Tuning a nanobody against a RelE/ParE family toxin

The surface covered by this nanobody consists of an N-terminal strand and neighboring helices of a type II toxin-antitoxin system RelE/ParE family toxin from Sphingomonas. It mixes hydrophobic side chains with charged ones. Every structure and binding outcome described here was computed, not measured.

Target sequence: MRAELSAAALRDLEAIERYWVPRDPDLYRDLTRALENTFEFLLDRPSAGSIVEKSSVRKWRIGRTPFLLFYRTKPDLLFVTRIRHQHQNWRRHN

Starting nanobody: QVQLQESGGGLVQAGGSLRLSCAASGNIDDFSWMGWYRQAPGKEREFVAAILGTRVTSYADSVKGRFTISRDNAKNTVYLQMNSLKPEDTAVYYCASRFGPYWGQGTQVTVSS

Predicted complex (target, then binder):
């Protein structure tokens, strides 16, 4: 099984990088390390994330960071739809 | 400090293949994403492909199905296998790190019709 980021999820990560690297580079490094570990876990257990209310989207907290991974599962593919800060109003953005 | 060096560019006929390499050196343990960007003359630099670890990828729609990004962690090297090349793929290809915006010097890819 492999993982793929949507264009939106990649833009989310780029925005997080642009905002946090100049402000807290250690937080951003922690996020990227936690992302690798999160994918290592989820690719073996793609159904571990909680289902977002009546949708096909699952959510998973990225390690001990304040960021959430939103994803769908397909045959042989974990498809990341968004990466959002836990305090963002992610329910309004579909 | 991270240094990135691209190689593998050149001239190829349409429908051909090339494999680009990006060797990374320096403090590379904290790379979040590595990727490829390209810039054709008179155009803005555009995203091509990115990889995190060895199994997490992202591709621009214009290259999906034709290009494959991969990574050899033992060599700290990222590859871009480019198949079914088109004249529209002609550009300078840059390797980049997503953490601290490190860029290579670029490698020219020219696809003739």
């Amino acid at each position: 099984m492999r993982a793929e980021l949507s264009a939106a999820a990649l833009r989310d990560l780029e925005a997080i990088e642009r905002y946090w690297v100049p402000r807290d580079p250690d937080l951003y490094r922690d996020l990227t390390r936690a992302l690798e570990n999160t994918f290592e876990f989820l690719l073996d257990r793609p159904s571990a994330g909680s289902i977002v209310e009546k949708s096909s989207v699952r959510k998973w907290r990225i390690g001990r960071t304040p960021f959430l991974l939103f994803y769908r599962t397909k045959p042989d593919l974990l498809f990341v739809t968004r990466i959002r800060h836990q305090h963002q109003n992610w329910r309004r953005h579909n | 400090q991270v240094q990135l060096q691209e190689s593998g560019g050149g001239l190829v006929q349409a429908g051909g293949s090339l494999r680009l390499s990006c060797a990374a050196s320096g403090n590379i343990d904290d790379f979040s994403w590595m990727g490829w960007y390209r810039q054709a003359p008179g155009k803005e630099r555009e995203f091509v492909a990115a990889i995190l670890g060895t199994r997490v990828t992202s591709y621009a729609d214009s290259v999906k199905g034709r290009f494959t990004i991969s990574r050899d962690n033992a060599k700290n090297t990222v590859y871009l296998q480019m198949n079914s090349l088109k004249p529209e793929d002609t550009a300078v290809y840059y390797c980049a790190s997503r953490f601290g915006p490190y860029w290579g010097q670029g490698t020219q890819v020219t696809v003739s019709s």

Numbering is sequential along each chain, not by an antibody scheme. Mutated residues belong to the binder, and the partners they touch belong to the target. Each round modified the reference, the best design up to that point.

Round 1 tried Asp30Tyr/Arg55Ile/Thr57His. Asp30 formed a salt bridge with Arg29, Arg55 touched Leu43 and bonded backbone to backbone with Ala3, and Thr57 bonded likewise with Ala3 and Leu5. Predicted affinity fell. The salt bridge disappeared and only the His57 bond to Ala3 survived, suggesting weaker pairing with the target strand.

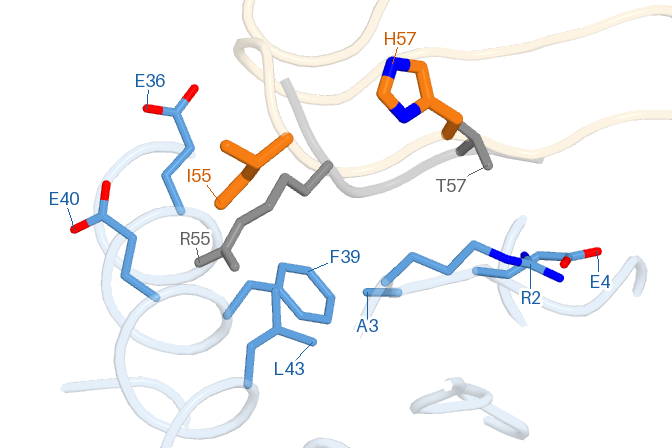
Arg55Ile/Thr57His near Ala3 and Leu43, with old side chains gray, new ones orange and target residues blue. In every panel, a dashed line is a polar contact in that particular model; the text counts only contacts that most of the models share.

Round 2 introduced Val56Ala/Ser58Phe/Arg98Ala. Val56 lay against Ala3, Leu5 and Phe39, Ser58 hydrogen-bonded to the Leu5 backbone, and Arg98 paired with Glu14 and Glu17. The modelled interaction got weaker. Phe58 reached Glu4, Leu5 and Phe39, but the alanines touched little and binder Thr57 lost both backbone bonds, probably outweighing that packing.

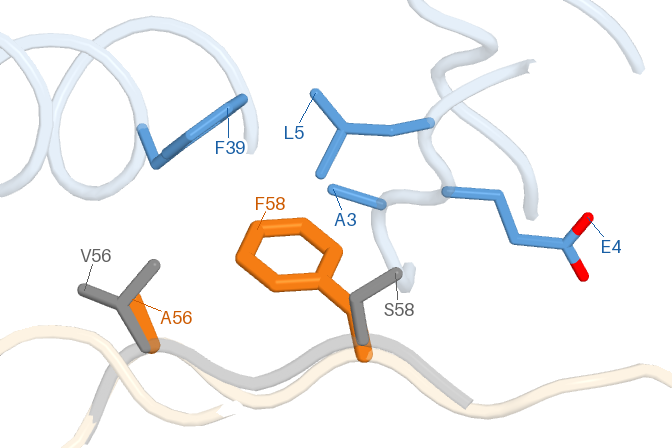
Ser58Phe/Val56Ala near Leu5 and Phe39, with the old binder overlaid on the new pose.

In round 3, Ser58Arg/Phe99Leu/Gly100Ala replaced the serine bonded to Leu5, a phenylalanine touching Glu17, Val21 and Tyr28, and a glycine without steady contacts. This was expected to hurt. Arg58 kept the bond and added packing, but Leu99 retained only Tyr28, possibly loosening CDR3.

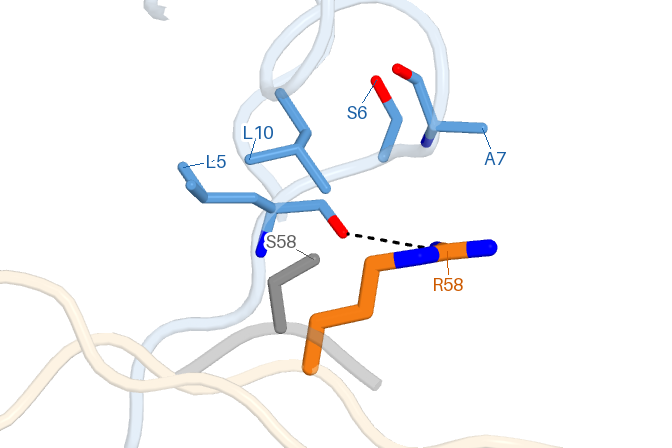
Ser58Arg beside Leu5, Ser6, Ala7 and Leu10.

Round 4 tested Leu52Phe/Thr57Lys/Arg98Tyr. Leu52 rested on Leu35 and Glu36, Thr57 paired with the strand, and Arg98 with the two glutamates. The set was predicted to be deleterious. Phe52 added Thr32 and Phe39, but Lys57 lost the Leu5 bond and Tyr98 found no steady partner, perhaps cancelling any gain.

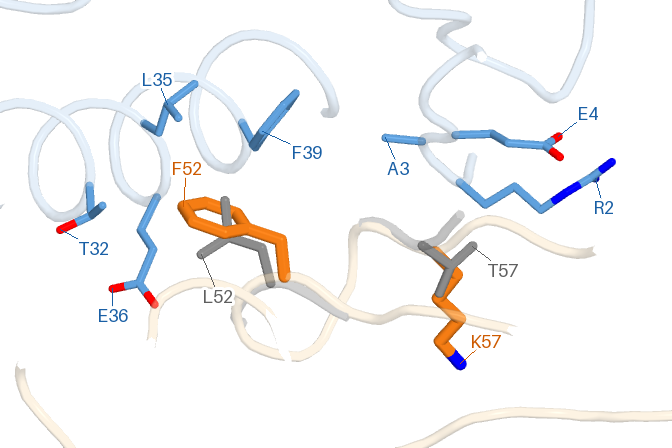
Leu52Phe/Thr57Lys near Ala3, Leu35 and Phe39.

Round 5 made Asp30Glu/Val56Met/Arg98Lys, altering both salt-bridging residues and the valine against Ala3, Leu5 and Phe39. It was expected to reduce affinity. Met56 kept those partners, but Glu30 lost Arg29 and Lys98 bridged only to Glu14. Preserving charge apparently did not preserve the geometry of the pairs.

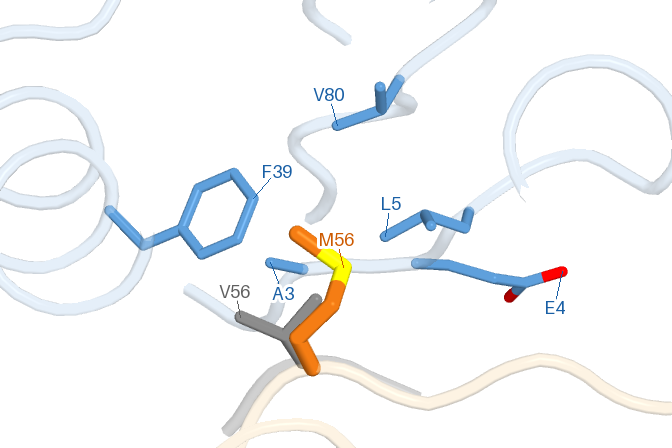
Val56Met beside Ala3, Leu5 and Phe39.

Round 6 carried Pro101Tyr, at a CDR3 position without steady target contact. Predicted affinity rose, and this became the reference. Tyr101 made no steady contact either, but binder Phe99 gained packing on Leu13 and Glu17. Removing the proline may have let the loop settle differently.

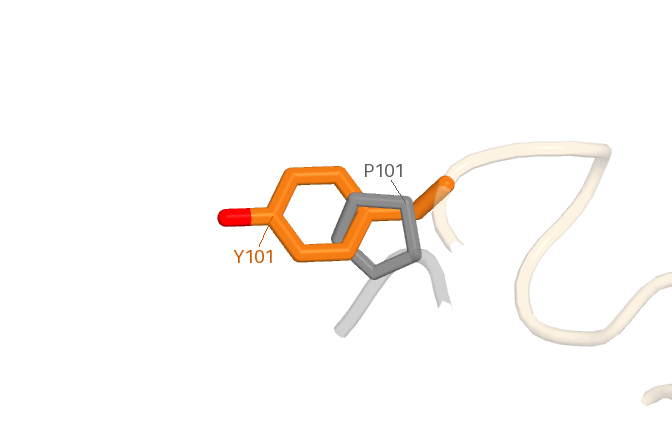
Pro101Tyr, with no target residue close enough to draw.

Round 7 combined Ala50Phe/Leu52Arg/Phe99Tyr. Ala50 grazed Leu10, Leu52 now touched Leu35, Glu36 and Phe39, and Phe99 covered Leu10, Leu13, Glu14 and Glu17. The modelled interaction became much weaker. Phe50 packed on Leu10 and Arg52 bridged to Glu36, but position 52 left Leu35 and Phe39, and Tyr99 left Leu13. Polar groups probably suited these hydrophobic patches poorly.

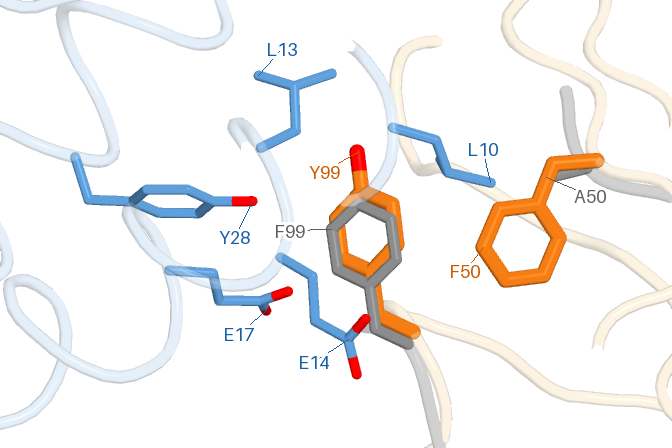
Phe99Tyr/Ala50Phe near Leu10, Leu13 and Glu17.

Round 8 brought Val56Met/Thr57Tyr/Ser58Val. Val56 touched Ala3 and Phe39, Thr57 bonded to the strand, and Ser58 bonded to Leu5 and touched Leu10. Predicted affinity dropped. Met56 and Val58 both packed on Leu5, but the pose shifted and Tyr57 made neither backbone bond, a plausible cost.

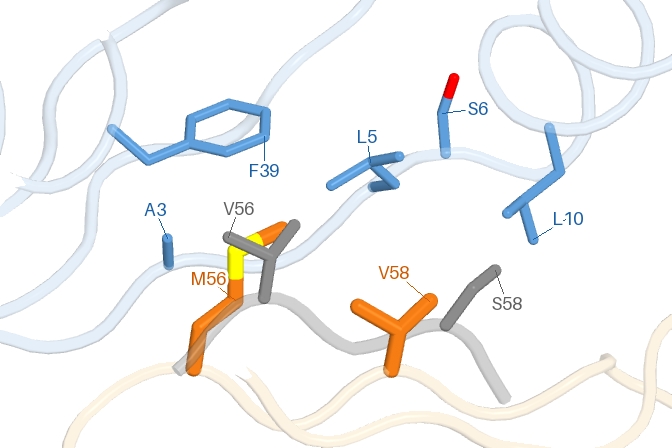
Val56Met/Ser58Val near Leu5, Leu10 and Phe39.

In round 9, Phe99Gln replaced the ring covering Leu10, Leu13, Glu14 and Glu17. It was expected to hurt. Gln99 gave up that packing for a hydrogen bond to Thr32, suggesting that the leucines prefer a hydrophobic partner.

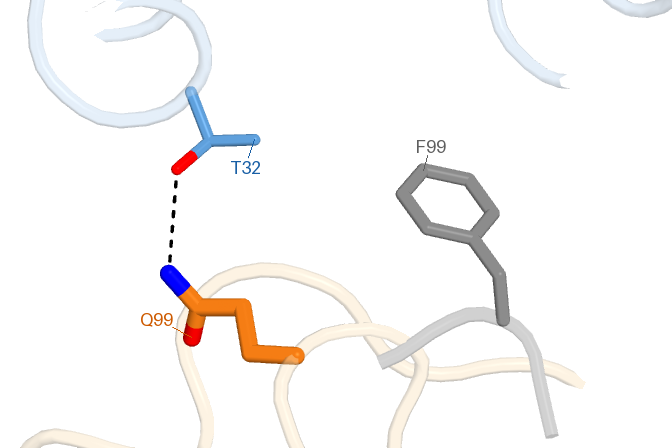
Phe99Gln and target Thr32, with the old binder overlaid on the new pose.

Round 10 tested Asp29His, where the aspartate formed a salt bridge with target Arg29. The change was predicted to be neutral, and the reference stayed. His29 only brushed Arg29 and Arg33, so the bridge seemed to contribute little.

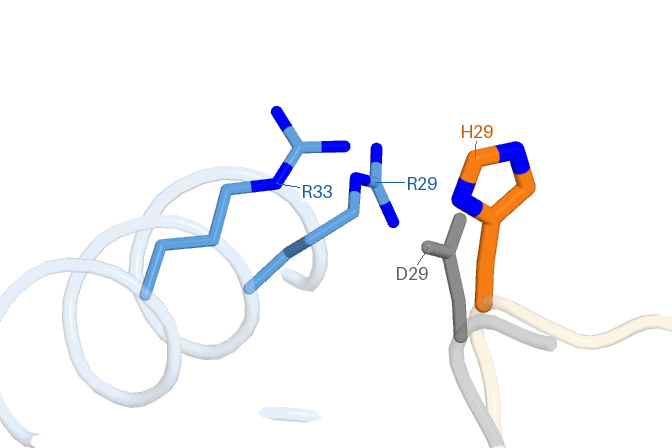
Asp29His near target Arg29 and Arg33.

Round 11 tried Asp29Glu/Ser32Asn/Ser58Ile. Asp29 paired with Arg29, Ser32 touched Thr32, and Ser58 contacted Leu5 and Leu10. Predicted affinity fell sharply. Glu29 switched to Arg33, Asn32 made only glancing contacts, and Ile58 kept Leu5 alone. Binder Arg55 and Thr57 both lost their bonds to Ala3, again implicating strand pairing.

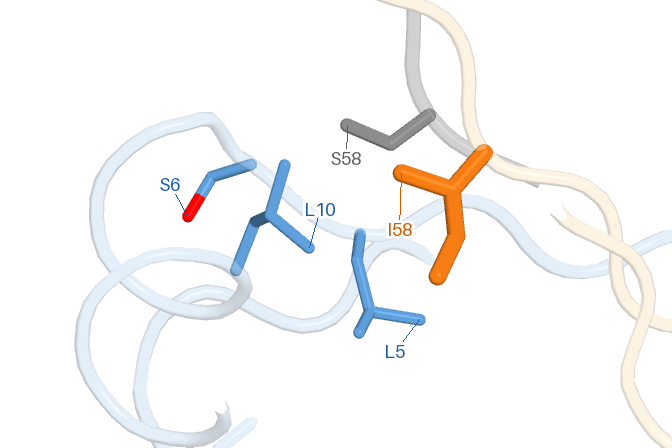
Ser58Ile near Leu5, Ser6 and Leu10.

Round 12 introduced Ile28Glu/Thr57Phe/Ser58Val. Ile28 had no steady partner, Thr57 bonded to Ala3 and Leu5, and Ser58 contacted Leu5 and Leu10. The combination was expected to enhance affinity and became the reference. Phe57 kept both backbone bonds and packed on Arg2, Val58 lay against both leucines, and Glu28 made no steady contact. Val58 had also appeared in round 8, so its packing may pay only with the strand pairing intact.

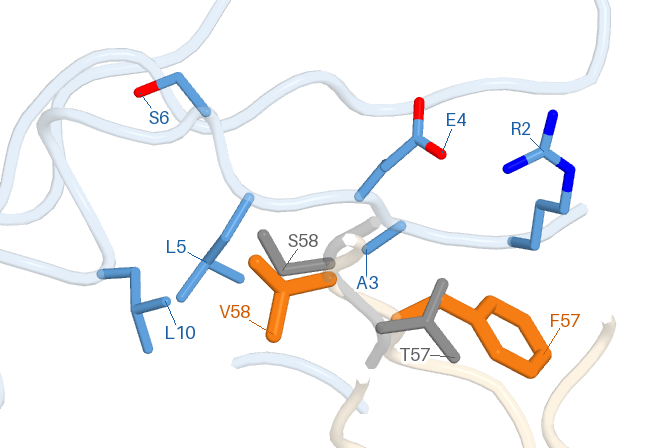
Thr57Phe/Ser58Val beside Arg2, Ala3, Leu5 and Leu10.

Round 13 made Ser32Lys/Leu52Phe/Phe99Leu. Ser32 now just skimmed Thr32 and Glu36, Leu52 touched Leu35, Glu36 and Phe39, and Phe99 touched Leu10, Leu13 and Glu17. The modelled interaction got stronger, and all three were carried forward. Lys32 packed on Thr32 and formed a salt bridge with Glu36, Phe52 extended its packing to Thr32, and Leu99 kept both leucines. Fuller coverage of the helix probably helped, though Phe52 and Leu99 had each appeared in an unfavorable set and neither was tested alone.

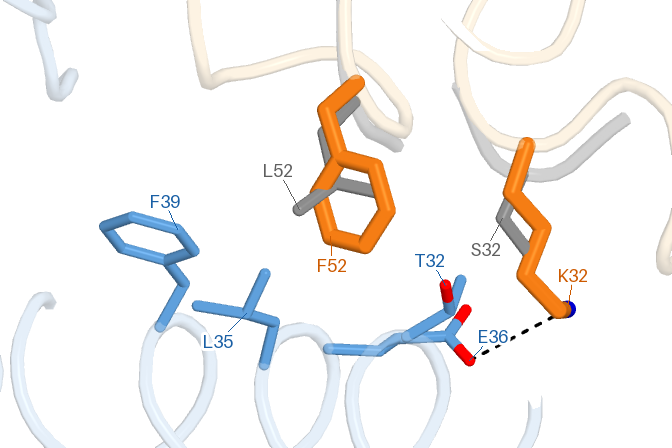
Leu52Phe/Ser32Lys against target Thr32, Leu35, Glu36 and Phe39.

In round 14, Lys32Pro replaced the lysine touching Thr32 and paired with Glu36. It was predicted to be strongly deleterious. Pro32 kept only Thr32, and binder Arg98 lost contact with Tyr28. The missing salt bridge likely mattered, though proline may also have distorted CDR1.

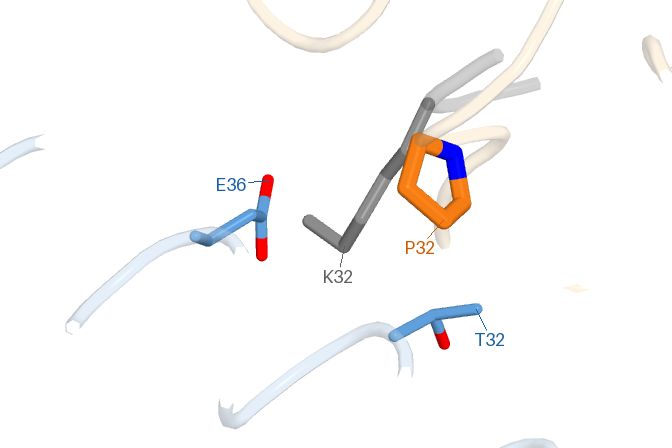
Lys32Pro near target Thr32 and Glu36.

Round 15 combined Lys32Arg/Trp33Phe/Val56Lys. Lys32 paired with Glu36, Trp33 rested on Leu5 and Leu13, and Val56 on Ala3 and Phe39. Predicted affinity fell steeply. The pose shifted, with Arg32 bridging to Glu40 but approaching the like-charged Arg33, Phe33 moving to Glu36 and Phe39, and Lys56 bridging to Asp44. The new charge pairs apparently could not replace the original hydrophobic fit.

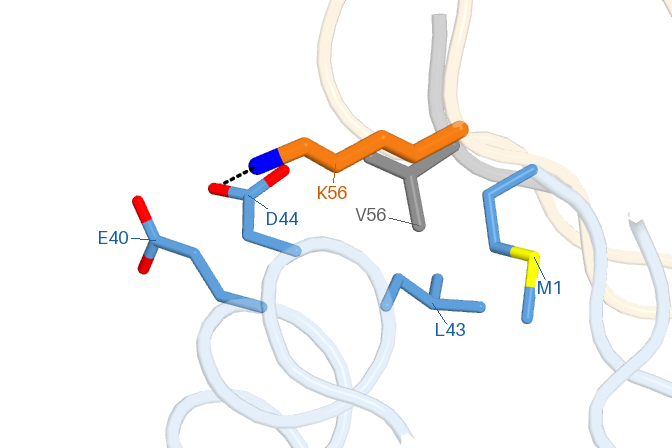
Val56Lys near Glu40, Leu43 and Asp44, with the old binder overlaid on the new pose.

Round 16 tested Arg55Phe/Val56Phe/Val58Ile. Arg55 contacted Ala3 and Leu43, Val56 touched Ala3 and Phe39, and Val58 touched Leu5 and Leu10. This was expected to hurt greatly. The binder could not be placed reliably, so contacts offer no explanation, although crowding along the strand is conceivable.

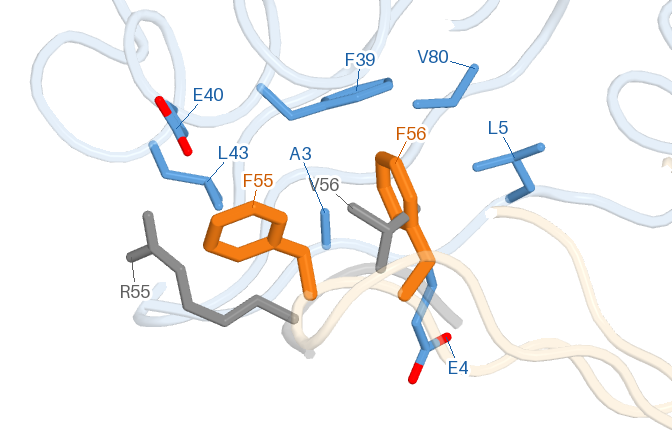
Arg55Phe/Val56Phe near Ala3, Phe39 and Leu43.

Round 17 restored starting residues with Lys32Ser/Phe52Leu/Val58Ser. Lys32 and Phe52 both touched Thr32 and Glu36, and Val58 lay on Leu5 and Leu10. The modelled interaction weakened greatly. Ser58 regained its Leu5 hydrogen bond, but the Glu36 salt bridge and these residues' packing on Thr32 and Leu10 were lost, supporting their value as a group.

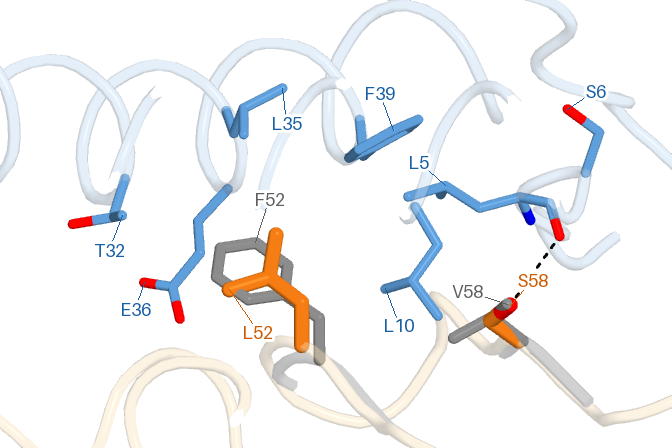
Phe52Leu/Val58Ser near target Leu5, Leu10, Thr32 and Phe39.

Round 18 tried Arg55Val/Val58Tyr/Leu99Ile. Arg55 contacted Ala3 and Leu43, Val58 touched Leu5 and Leu10, and Leu99 touched Leu10 and Leu13. It was expected to reduce affinity substantially. Val55 kept both partners, Tyr58 added Ser6 and Ala7, and Ile99 traded Leu10 for Glu14 and Glu17. Binder Lys32 lost Thr32 and binder Tyr37 lost its bond to Glu14, but the contacts do not readily explain so large a drop.

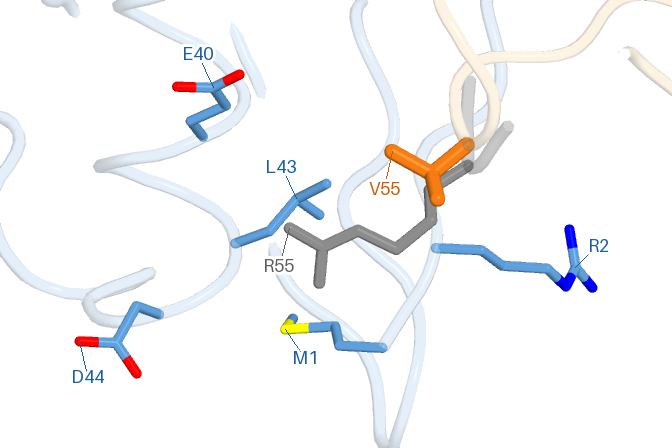
Arg55Val near Met1, Glu40, Leu43 and Asp44.

The best design was that of round 13, carrying Ile28Glu/Ser32Lys/Leu52Phe/Thr57Phe/Ser58Val/Phe99Leu/Pro101Tyr. Its interface was modelled with confidence, and its predicted binding was far stronger than at the start.

Final nanobody: QVQLQESGGGLVQAGGSLRLSCAASGNEDDFKWMGWYRQAPGKEREFVAAIFGTRVFVYADSVKGRFTISRDNAKNTVYLQMNSLKPEDTAVYYCASRLGYYWGQGTQVTVSS

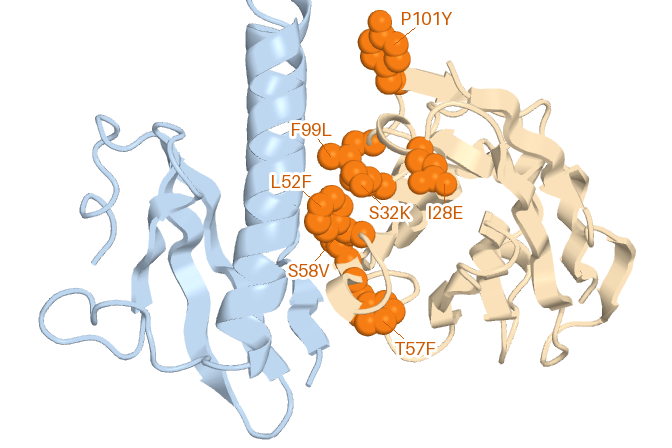
The final complex, with the target pale blue, the binder pale orange and side chains differing from the start as orange spheres.

The predictions favor a binder that pairs backbone to backbone with target Ala3 and Leu5 through positions 55 and 57, with phenylalanine at 57 resting on Arg2. They favor hydrophobic cover for target Leu5, Leu10, Leu13, Leu35 and Phe39, supplied by binder Trp33, Phe47, Phe52, compact valines at 56 and 58, and Leu99. Lysine at binder position 32 suits target Glu36, whereas the salt bridge from position 29 seemed dispensable, and tyrosine was preferred to proline at 101. The predictions argue against proline at 32, glutamine at 99 and, less directly because the mutations came in groups, charges at 52 or 56 and bulky side chains at 56 or 58. Above all, they disfavor new contacts gained at the expense of pairing with the target strand.